Single replacements in a nanobody modelled against a TF-B3 domain-containing protein

A loop tryptophan was the most distinctive residue of the site on the target, a TF-B3 domain-containing protein from Camelineae. The site also took in strands rich in leucine and isoleucine. All structures and binding outcomes described here were predicted by computation, and none came from an experiment.

Target sequence: MVDTELYPDKPFDADSPWNILITLTPSDIGLSNMITFPKEIVENKMLPFLPDNFIGYLDFFDFDTEVVTTLTVKEDADGNFQFHGWSMVLQRKNYKTGDIIGFWSDAYNSRFNFQLLMIA

Starting nanobody sequence: QVQLQESGGGSVQAGGSLRLSCVASGSTYPLVIMDWYRQAPGKQRELVAGIPMLGNTNYGDFVKGRFTISRDNAKNTVYLQMDSLKPEDTAVYYCAAMVVVGKADSADYWGHGTQVTVSS

Backbone model:
Amino acid sequence: MVDTELYPDKPFDADSPWNILITLTPSDIGLSNMITFPKEIVENKMLPFLPDNFIGYLDFFDFDTEVVTTLTVKEDADGNFQFHGWSMVLQRKNYKTGDIIGFWSDAYNSRFNFQLLMIA
Amino acid sequence: QVQLQESGGGSVQAGGSLRLSCVASGSTYPLVIMDWYRQAPGKQRELVAGIPMLGNTNYGDFVKGRFTISRDNAKNTVYLQMDSLKPEDTAVYYCAAMVVVGKADSADYWGHGTQVTVSS
């Protein structure tokens, strides 16, 4: 048996529901009407769960308000993803720069779920 | 680096209770999420419970109300109260903690585990 001391700081977070953690920036909570996800997060933790015929819309379920919001996906020049329509979420809940939101896929319901995890 | 130390494991008869504790030290970042995982011989590690800084918790389906996760942020400590224990709960239980650096860079830390043995 492998001793846990032989598993240095490598994560075993594949089964954790909050496997996408985003720190909100001023842009994410301002008037831009979008939240931006870094390219690496999108490629590694979101794209594998999207349907083969993905057409640029994605449902997000807010565990804190129990509301679904459909966001429009756009890729920027650097390969980051912008999720447009985010102001609808901001109207229902006040966030601040530095707050951390956890996201996770829900393939059964064909959506991503999210929840506020930490206040700055 | 963050160090996690579990305690409270041991042997108990079916129907009994145990309370696990995990103390975190050495973190320069807030511990956004603290989790309990378990691994039985010959099985994959599985999430038992997770608790973010803000109190919405998550439990593995097998828990079915028998376990309760809680945390004391002043002591950087997470607890797992395990009631109505079954032989199927026999496993090594691991504490894990997650921090976020910058926009979306997360790091996970793991404890060494504590053995829980439930006899019929």

Residues were numbered sequentially along each chain, without an antibody numbering scheme. In the starting model, the binder's CDR1 and CDR2 loops lay against target Trp18 and the stretch from Gln115 to Ile119, while CDR3 ran along the target strand from Leu21 to Thr23. Each variant carried one replacement in the binder and was compared with the baseline, the best design up to that point.

1. The first variant had glycine in place of Ala104, a CDR3 residue that rested on target Pro38 and Ile41. The result was a predicted loss. Glycine only grazed target Leu21 and Ile41, and binder Gly102 and Lys103 gave up backbone hydrogen bonds to target Thr23. Removing the methyl group probably cost packing and loosened the loop.

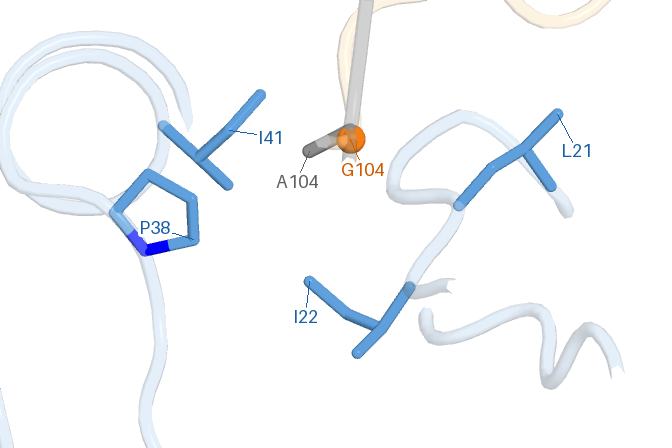
Glycine in place of Ala104 near target Leu21, Ile22, Pro38 and Ile41, with the old side chain gray, the new residue orange and the target blue. Here and below, any dashes link polar atoms that lie close in one sampled model; the text follows the consensus of the predictions, so the two can differ.

2. Aspartate was tried in place of Asn56 in CDR2, whose backbone was hydrogen-bonded to target Gln115. A predicted loss followed. Aspartate made only faint contact with target Trp18 and Gln115, and the distant binder Lys103 lost part of its hold. A negative charge may have been unwelcome near target Asp64.

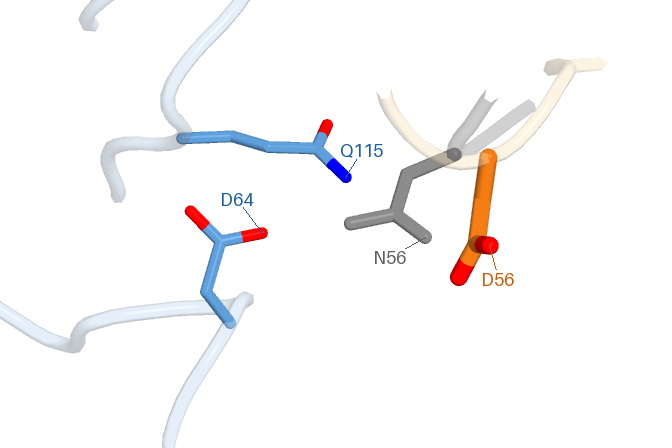
Aspartate in place of Asn56, with target Asp64 and Gln115.

3. Lysine was put in place of Gly50, a CDR2 residue that scarcely reached target Trp18. This brought a predicted gain, and Lys50 entered the baseline. In a shifted pose, the lysine lay against Trp18 and formed hydrogen bonds to target Ser16 and the backbone of Pro17. Its long chain apparently filled empty space, outweighing the nearby like charge of target Lys10 and a lost contact between binder Val32 and target Met118.

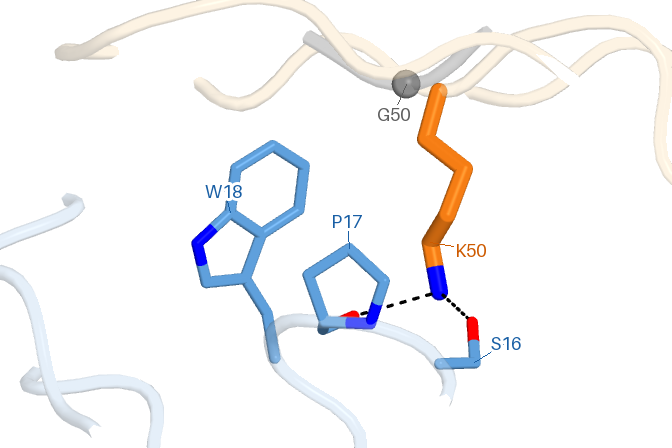
Lysine in place of Gly50, with target Ser16, Pro17 and Trp18.

4. The next variant carried glutamate in place of Asn58, which sat against target Pro17 and Trp18 from CDR2. It showed a predicted loss. Glutamate touched the same residues, but the hydrogen bond from binder Lys50 to target Ser16 disappeared. A carboxylate, which is costly to strip of water, probably suited these largely nonpolar rings poorly.

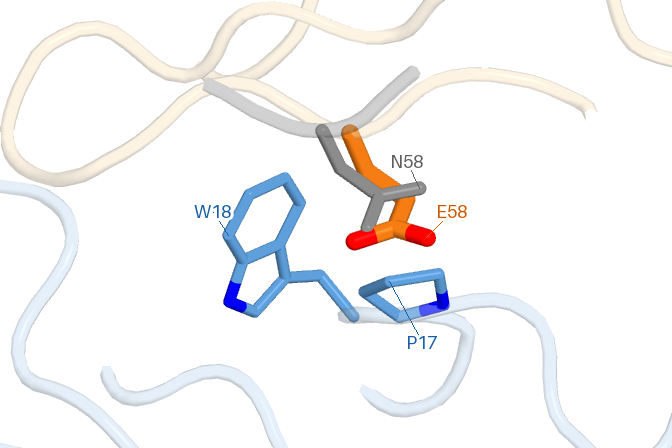
Glutamate in place of Asn58, with target Pro17 and Trp18.

5. Phenylalanine was introduced in place of Ala104, the CDR3 contact with target Pro38 and Ile41. Predicted binding was essentially unchanged, and alanine was kept. The ring retained those partners and added target Ile22 and Phe37. However, binder Val100 left target Leu21, and Gly102 and Lys103 lost backbone bonds to target Thr23. New contacts seemed to be offset by disturbance of the loop.

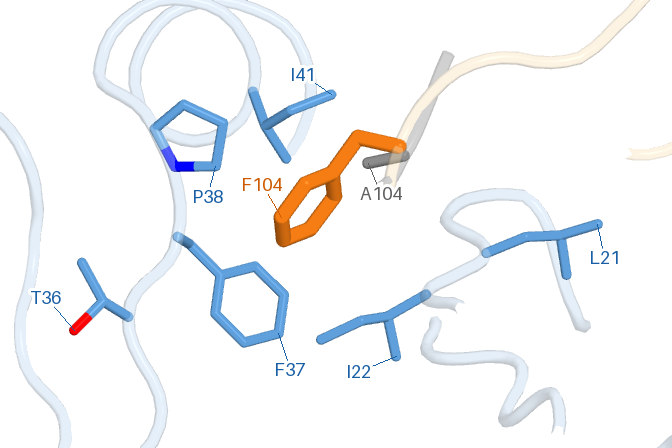
Phenylalanine in place of Ala104, with target Leu21, Ile22, Thr36, Phe37, Pro38 and Ile41.

6. Tryptophan was tested in place of Ile33, a CDR1 residue nestled among target Trp18, Leu21 and Leu117. The predicted loss was large. No reliable arrangement of the complex emerged, so new contacts could not be assigned. The indole was probably too big for a space that isoleucine already filled.

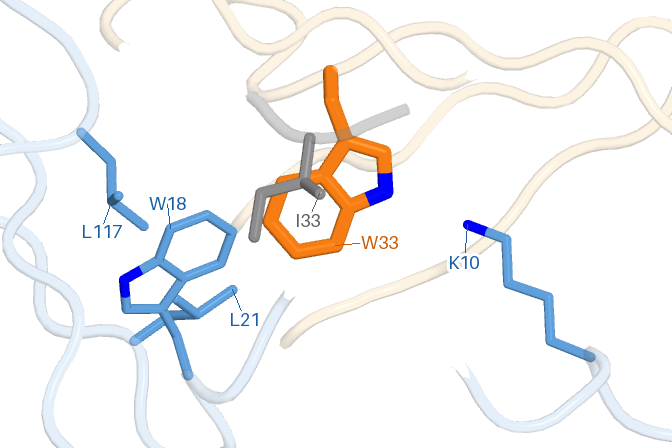
Tryptophan in place of Ile33, with target Lys10, Trp18, Leu21 and Leu117.

7. Glycine in place of Ala104 was revisited, now alongside Lys50, with the alanine still resting on target Pro38 and Ile41. This time it caused a large predicted loss, and the nanobody could not be placed with confidence. The result again suggested that CDR3 needed a side chain here, although no contacts were available to explain the steeper drop.

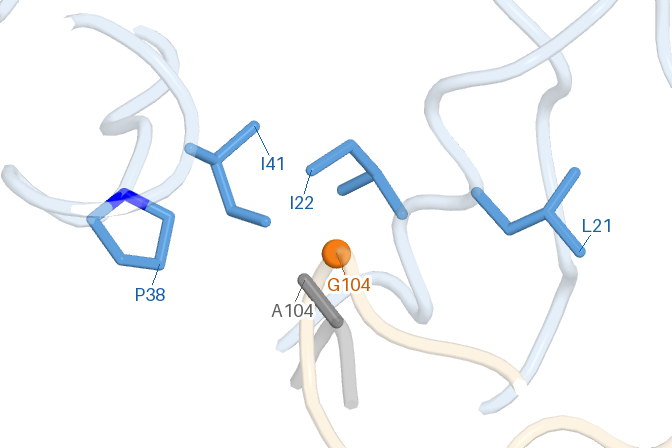
Glycine in place of Ala104, with target Leu21, Ile22, Pro38 and Ile41.

8. This variant had tyrosine in place of Pro52, which lay against target Trp18 and Leu117 in CDR2. A large predicted loss resulted, leaving the binding mode uncertain. Tyrosine may have crowded the site while removing the backbone restraint that proline supplied.

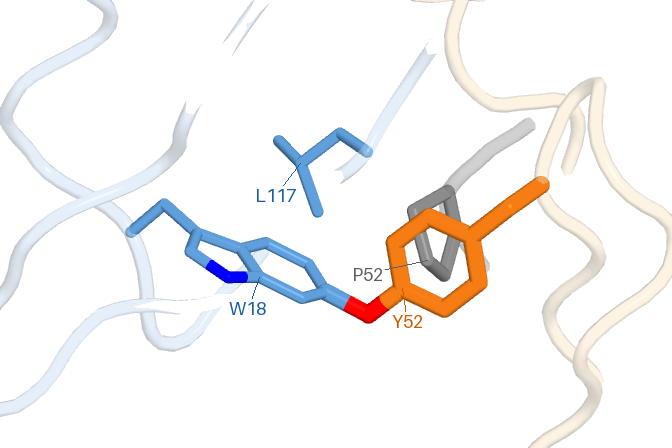
Tyrosine in place of Pro52, with target Trp18 and Leu117.

9. Tyrosine was also tried in place of Met98, a CDR3 residue in contact with target Leu21. It produced a large predicted loss and no dependable model of the complex. Methionine can bend to fit around a leucine, whereas a rigid ring with a polar tip presumably could not.

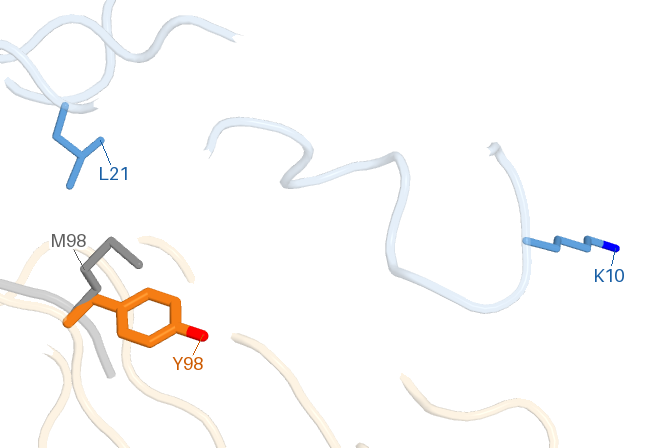
Tyrosine in place of Met98, with target Lys10 and Leu21.

10. Leucine was put in place of Gly55, a CDR2 residue that only brushed target Gln115. The variant suffered a large predicted loss, with no well-defined docking position. The faint original contact did not explain this. Glycine may have allowed a turn geometry that leucine disfavors, next to the backbone bonds between binder Met53 and Leu54 and target Leu117.

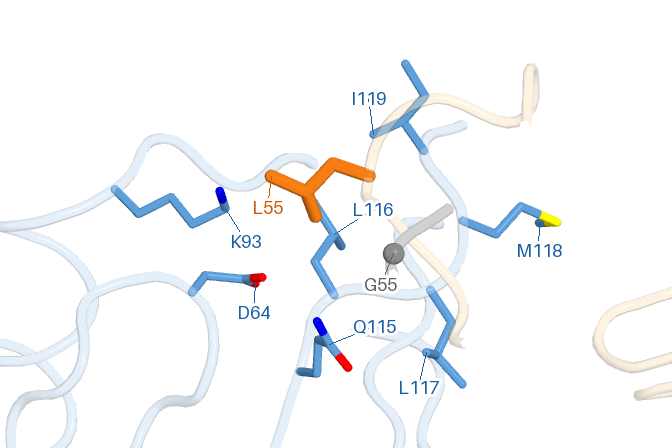
Leucine in place of Gly55, laid onto the baseline's pose, with target Asp64, Lys93 and Gln115 to Ile119.

11. Glutamate was introduced in place of Asp108, a CDR3 residue that made marginal contact with target Lys10. The outcome was a predicted gain, and Glu108 was carried forward. The glutamate itself had no consistent target partner. In the binder's framework, Tyr37 gained a hydrogen bond to target Lys10 and Trp110 settled against target Tyr7, while binder Lys50 lost its bond to target Ser16. The benefit may therefore have been indirect.

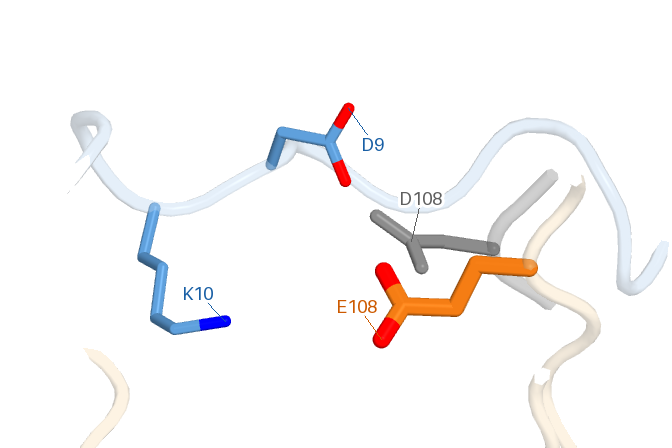
Glutamate in place of Asp108, with target Asp9 and Lys10.

12. Phenylalanine was tested in place of Lys50, which lay on target Trp18 close to the like charge of target Lys10. There was a large predicted loss. The ring still touched Trp18, but the pose moved, binder Tyr37 parted from Lys10, and binder Arg45 lost a hydrogen bond to the backbone of target Pro8. With glycine also inferior, the position seemed to favor a long, flexible side chain with a polar end.

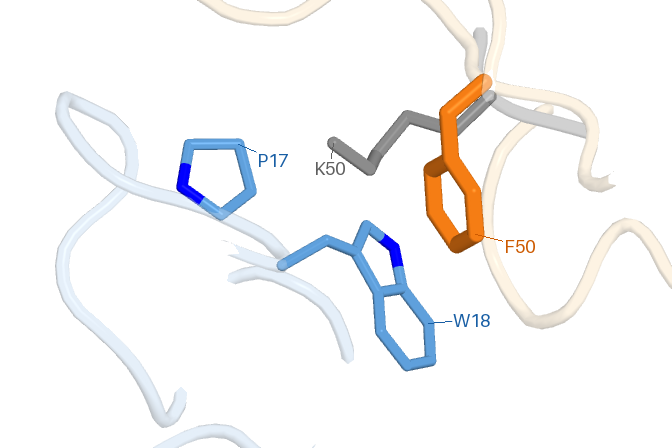
Phenylalanine in place of Lys50, with target Pro17 and Trp18.

13. Phenylalanine in place of Ala104, the partner of target Pro38 and Ile41, was repeated on the baseline containing Glu108. Here it gave a predicted loss. The ring met target Ile22, Phe37 and Pro38, but binder Lys103 lost its contact with Pro38 and its hydrogen bonds to the backbone of target Thr23 and Thr36. As before, extra bulk appeared to come at the expense of the adjacent lysine.

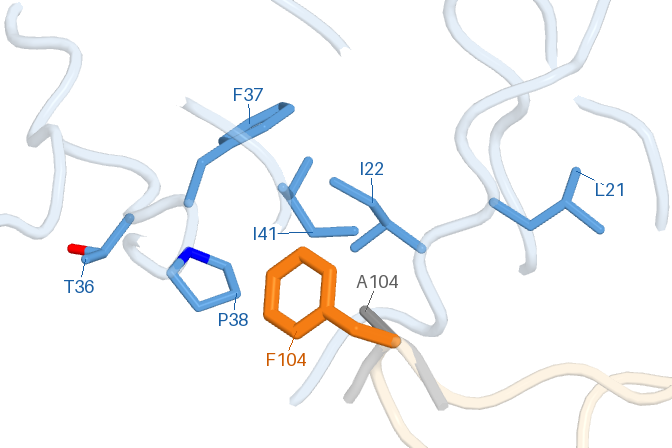
Phenylalanine in place of Ala104, with target Leu21, Ile22, Thr36, Phe37, Pro38 and Ile41.

14. The next variant had tryptophan in place of Val32, a CDR1 residue set against target Ile100, Leu117 and Met118. It led to a large predicted loss, and no trustworthy complex was obtained. This hydrophobic patch probably had room only for a compact side chain.

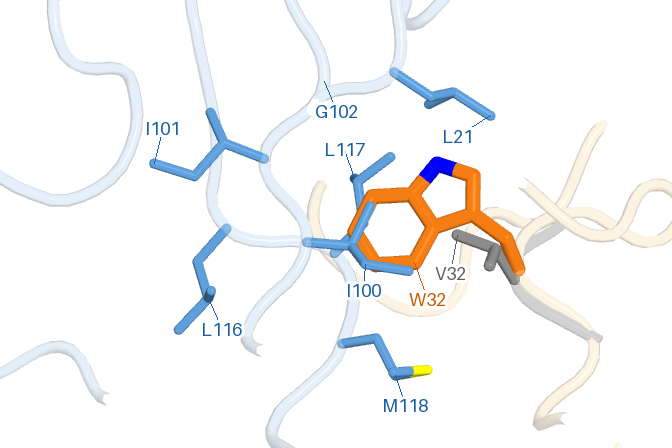
Tryptophan in place of Val32, laid onto the baseline's pose, with target Leu21, Ile100 to Gly102 and Leu116 to Met118.

15. Phenylalanine was put in place of Asn58, the CDR2 residue on target Pro17 and Trp18. A predicted gain followed, and Phe58 joined the baseline. The ring kept both partners, and binder Lys50 now also pressed against Pro17, although binder Arg45 lost its bond to target Pro8. Aromatic rings pair well with proline and tryptophan, which likely explained why phenylalanine surpassed both asparagine and glutamate.

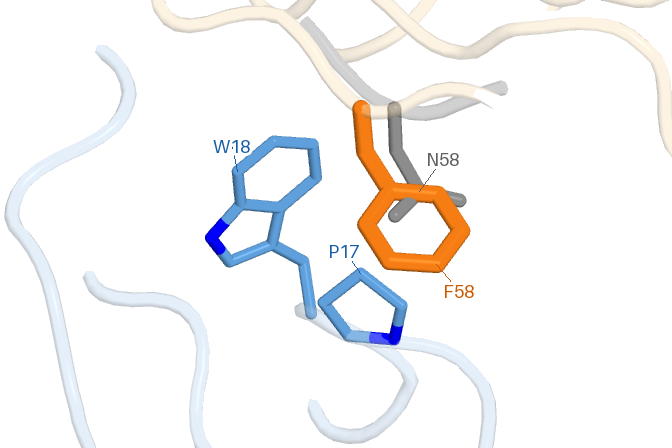
Phenylalanine in place of Asn58, with target Pro17 and Trp18.

16. Methionine was tried in place of Lys103 in CDR3. The lysine formed a salt bridge with target Asp28, hydrogen-bonded to the backbone of target Thr23 and Thr36, and leaned on target Ile22, Thr25 and Pro38. The replacement was a predicted loss. Methionine merely lay against Thr23 and Thr25, and binder Met53 and Gly102 lost backbone bonds to the target. A chain of similar length apparently could not compensate for the missing charged amine.

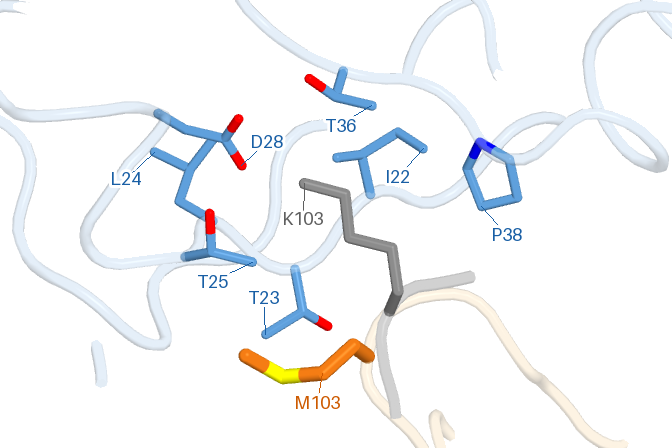
Methionine in place of Lys103, with target Ile22 to Thr25, Asp28, Thr36 and Pro38.

17. Glutamate was introduced in place of Pro52, which contacted target Trp18 and Leu117. This yielded a predicted loss. Glutamate touched both residues, but binder Met53 and Leu54 lost their backbone hydrogen bonds to Leu117. Together with the tyrosine variant, this suggested that proline held CDR2 in the shape needed for that pairing.

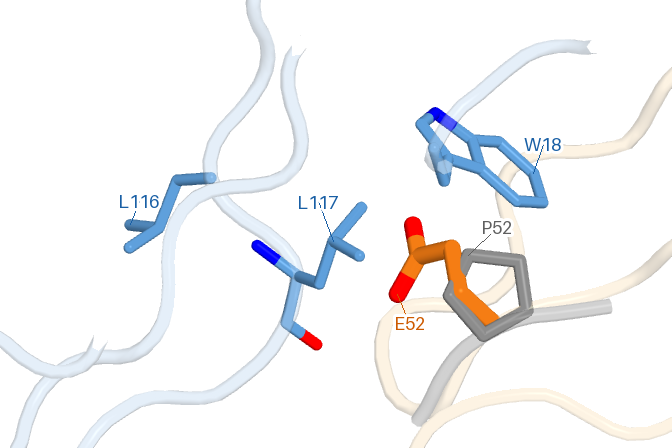
Glutamate in place of Pro52, with target Trp18, Leu116 and Leu117.

18. Alanine was tested in place of Gly102, whose backbone linked CDR3 to target Thr23 through a hydrogen bond. The variant registered a predicted loss. Alanine hardly touched Thr23, and binder Lys103 slipped off target Pro38. Even a methyl group may have restricted the backbone shape that this loop required.

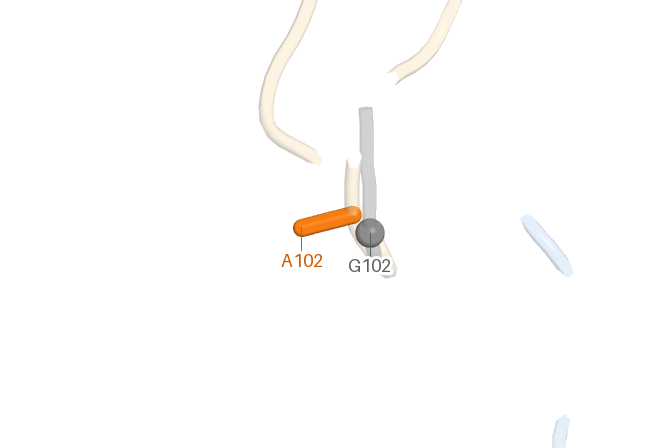
Alanine in place of Gly102, with no target residue close enough to be drawn.

The best design overall was variant 15, which combined Lys50, Phe58 and Glu108 and represented a large predicted gain over the start. Its interface was modelled with confidence. In that model, binder Glu108 formed a salt bridge with target Lys10, a contact not consistently seen when the glutamate was introduced, and binder Tyr109 rested on target Leu6.

Final nanobody sequence: QVQLQESGGGSVQAGGSLRLSCVASGSTYPLVIMDWYRQAPGKQRELVAKIPMLGNTFYGDFVKGRFTISRDNAKNTVYLQMDSLKPEDTAVYYCAAMVVVGKADSAEYWGHGTQVTVSS

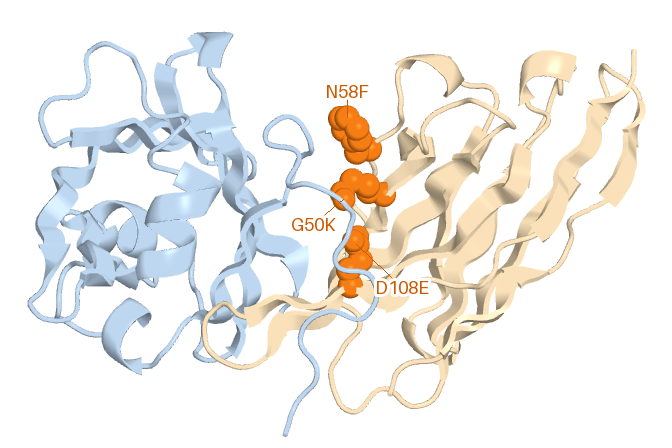
The whole final complex, with the target pale blue, the binder pale orange and the side chains that differ from the start as orange spheres.

The predictions favored a binder that covered target Pro17 and Trp18 with an aromatic ring at position 58 and a flexible lysine at 50. Over target Leu21, Ile100, Leu117 and Met118, they favored the aliphatic side chains of Val32, Ile33 and Met98. Binder Pro52 and Gly55 appeared to support the backbone pairing of Met53 and Leu54 with target Leu117. In CDR3, the preferred arrangement was Gly102 beside target Thr23, a positive Lys103 reaching target Asp28, a small Ala104 on target Pro38 and Ile41, and Glu108 near target Lys10. The models argued against large aromatics at binder positions 32, 33, 50, 52 and 98, acidic residues at 52, 56 and 58, added side chains at 55 and 102, and removal of either the charge at 103 or the methyl group at 104.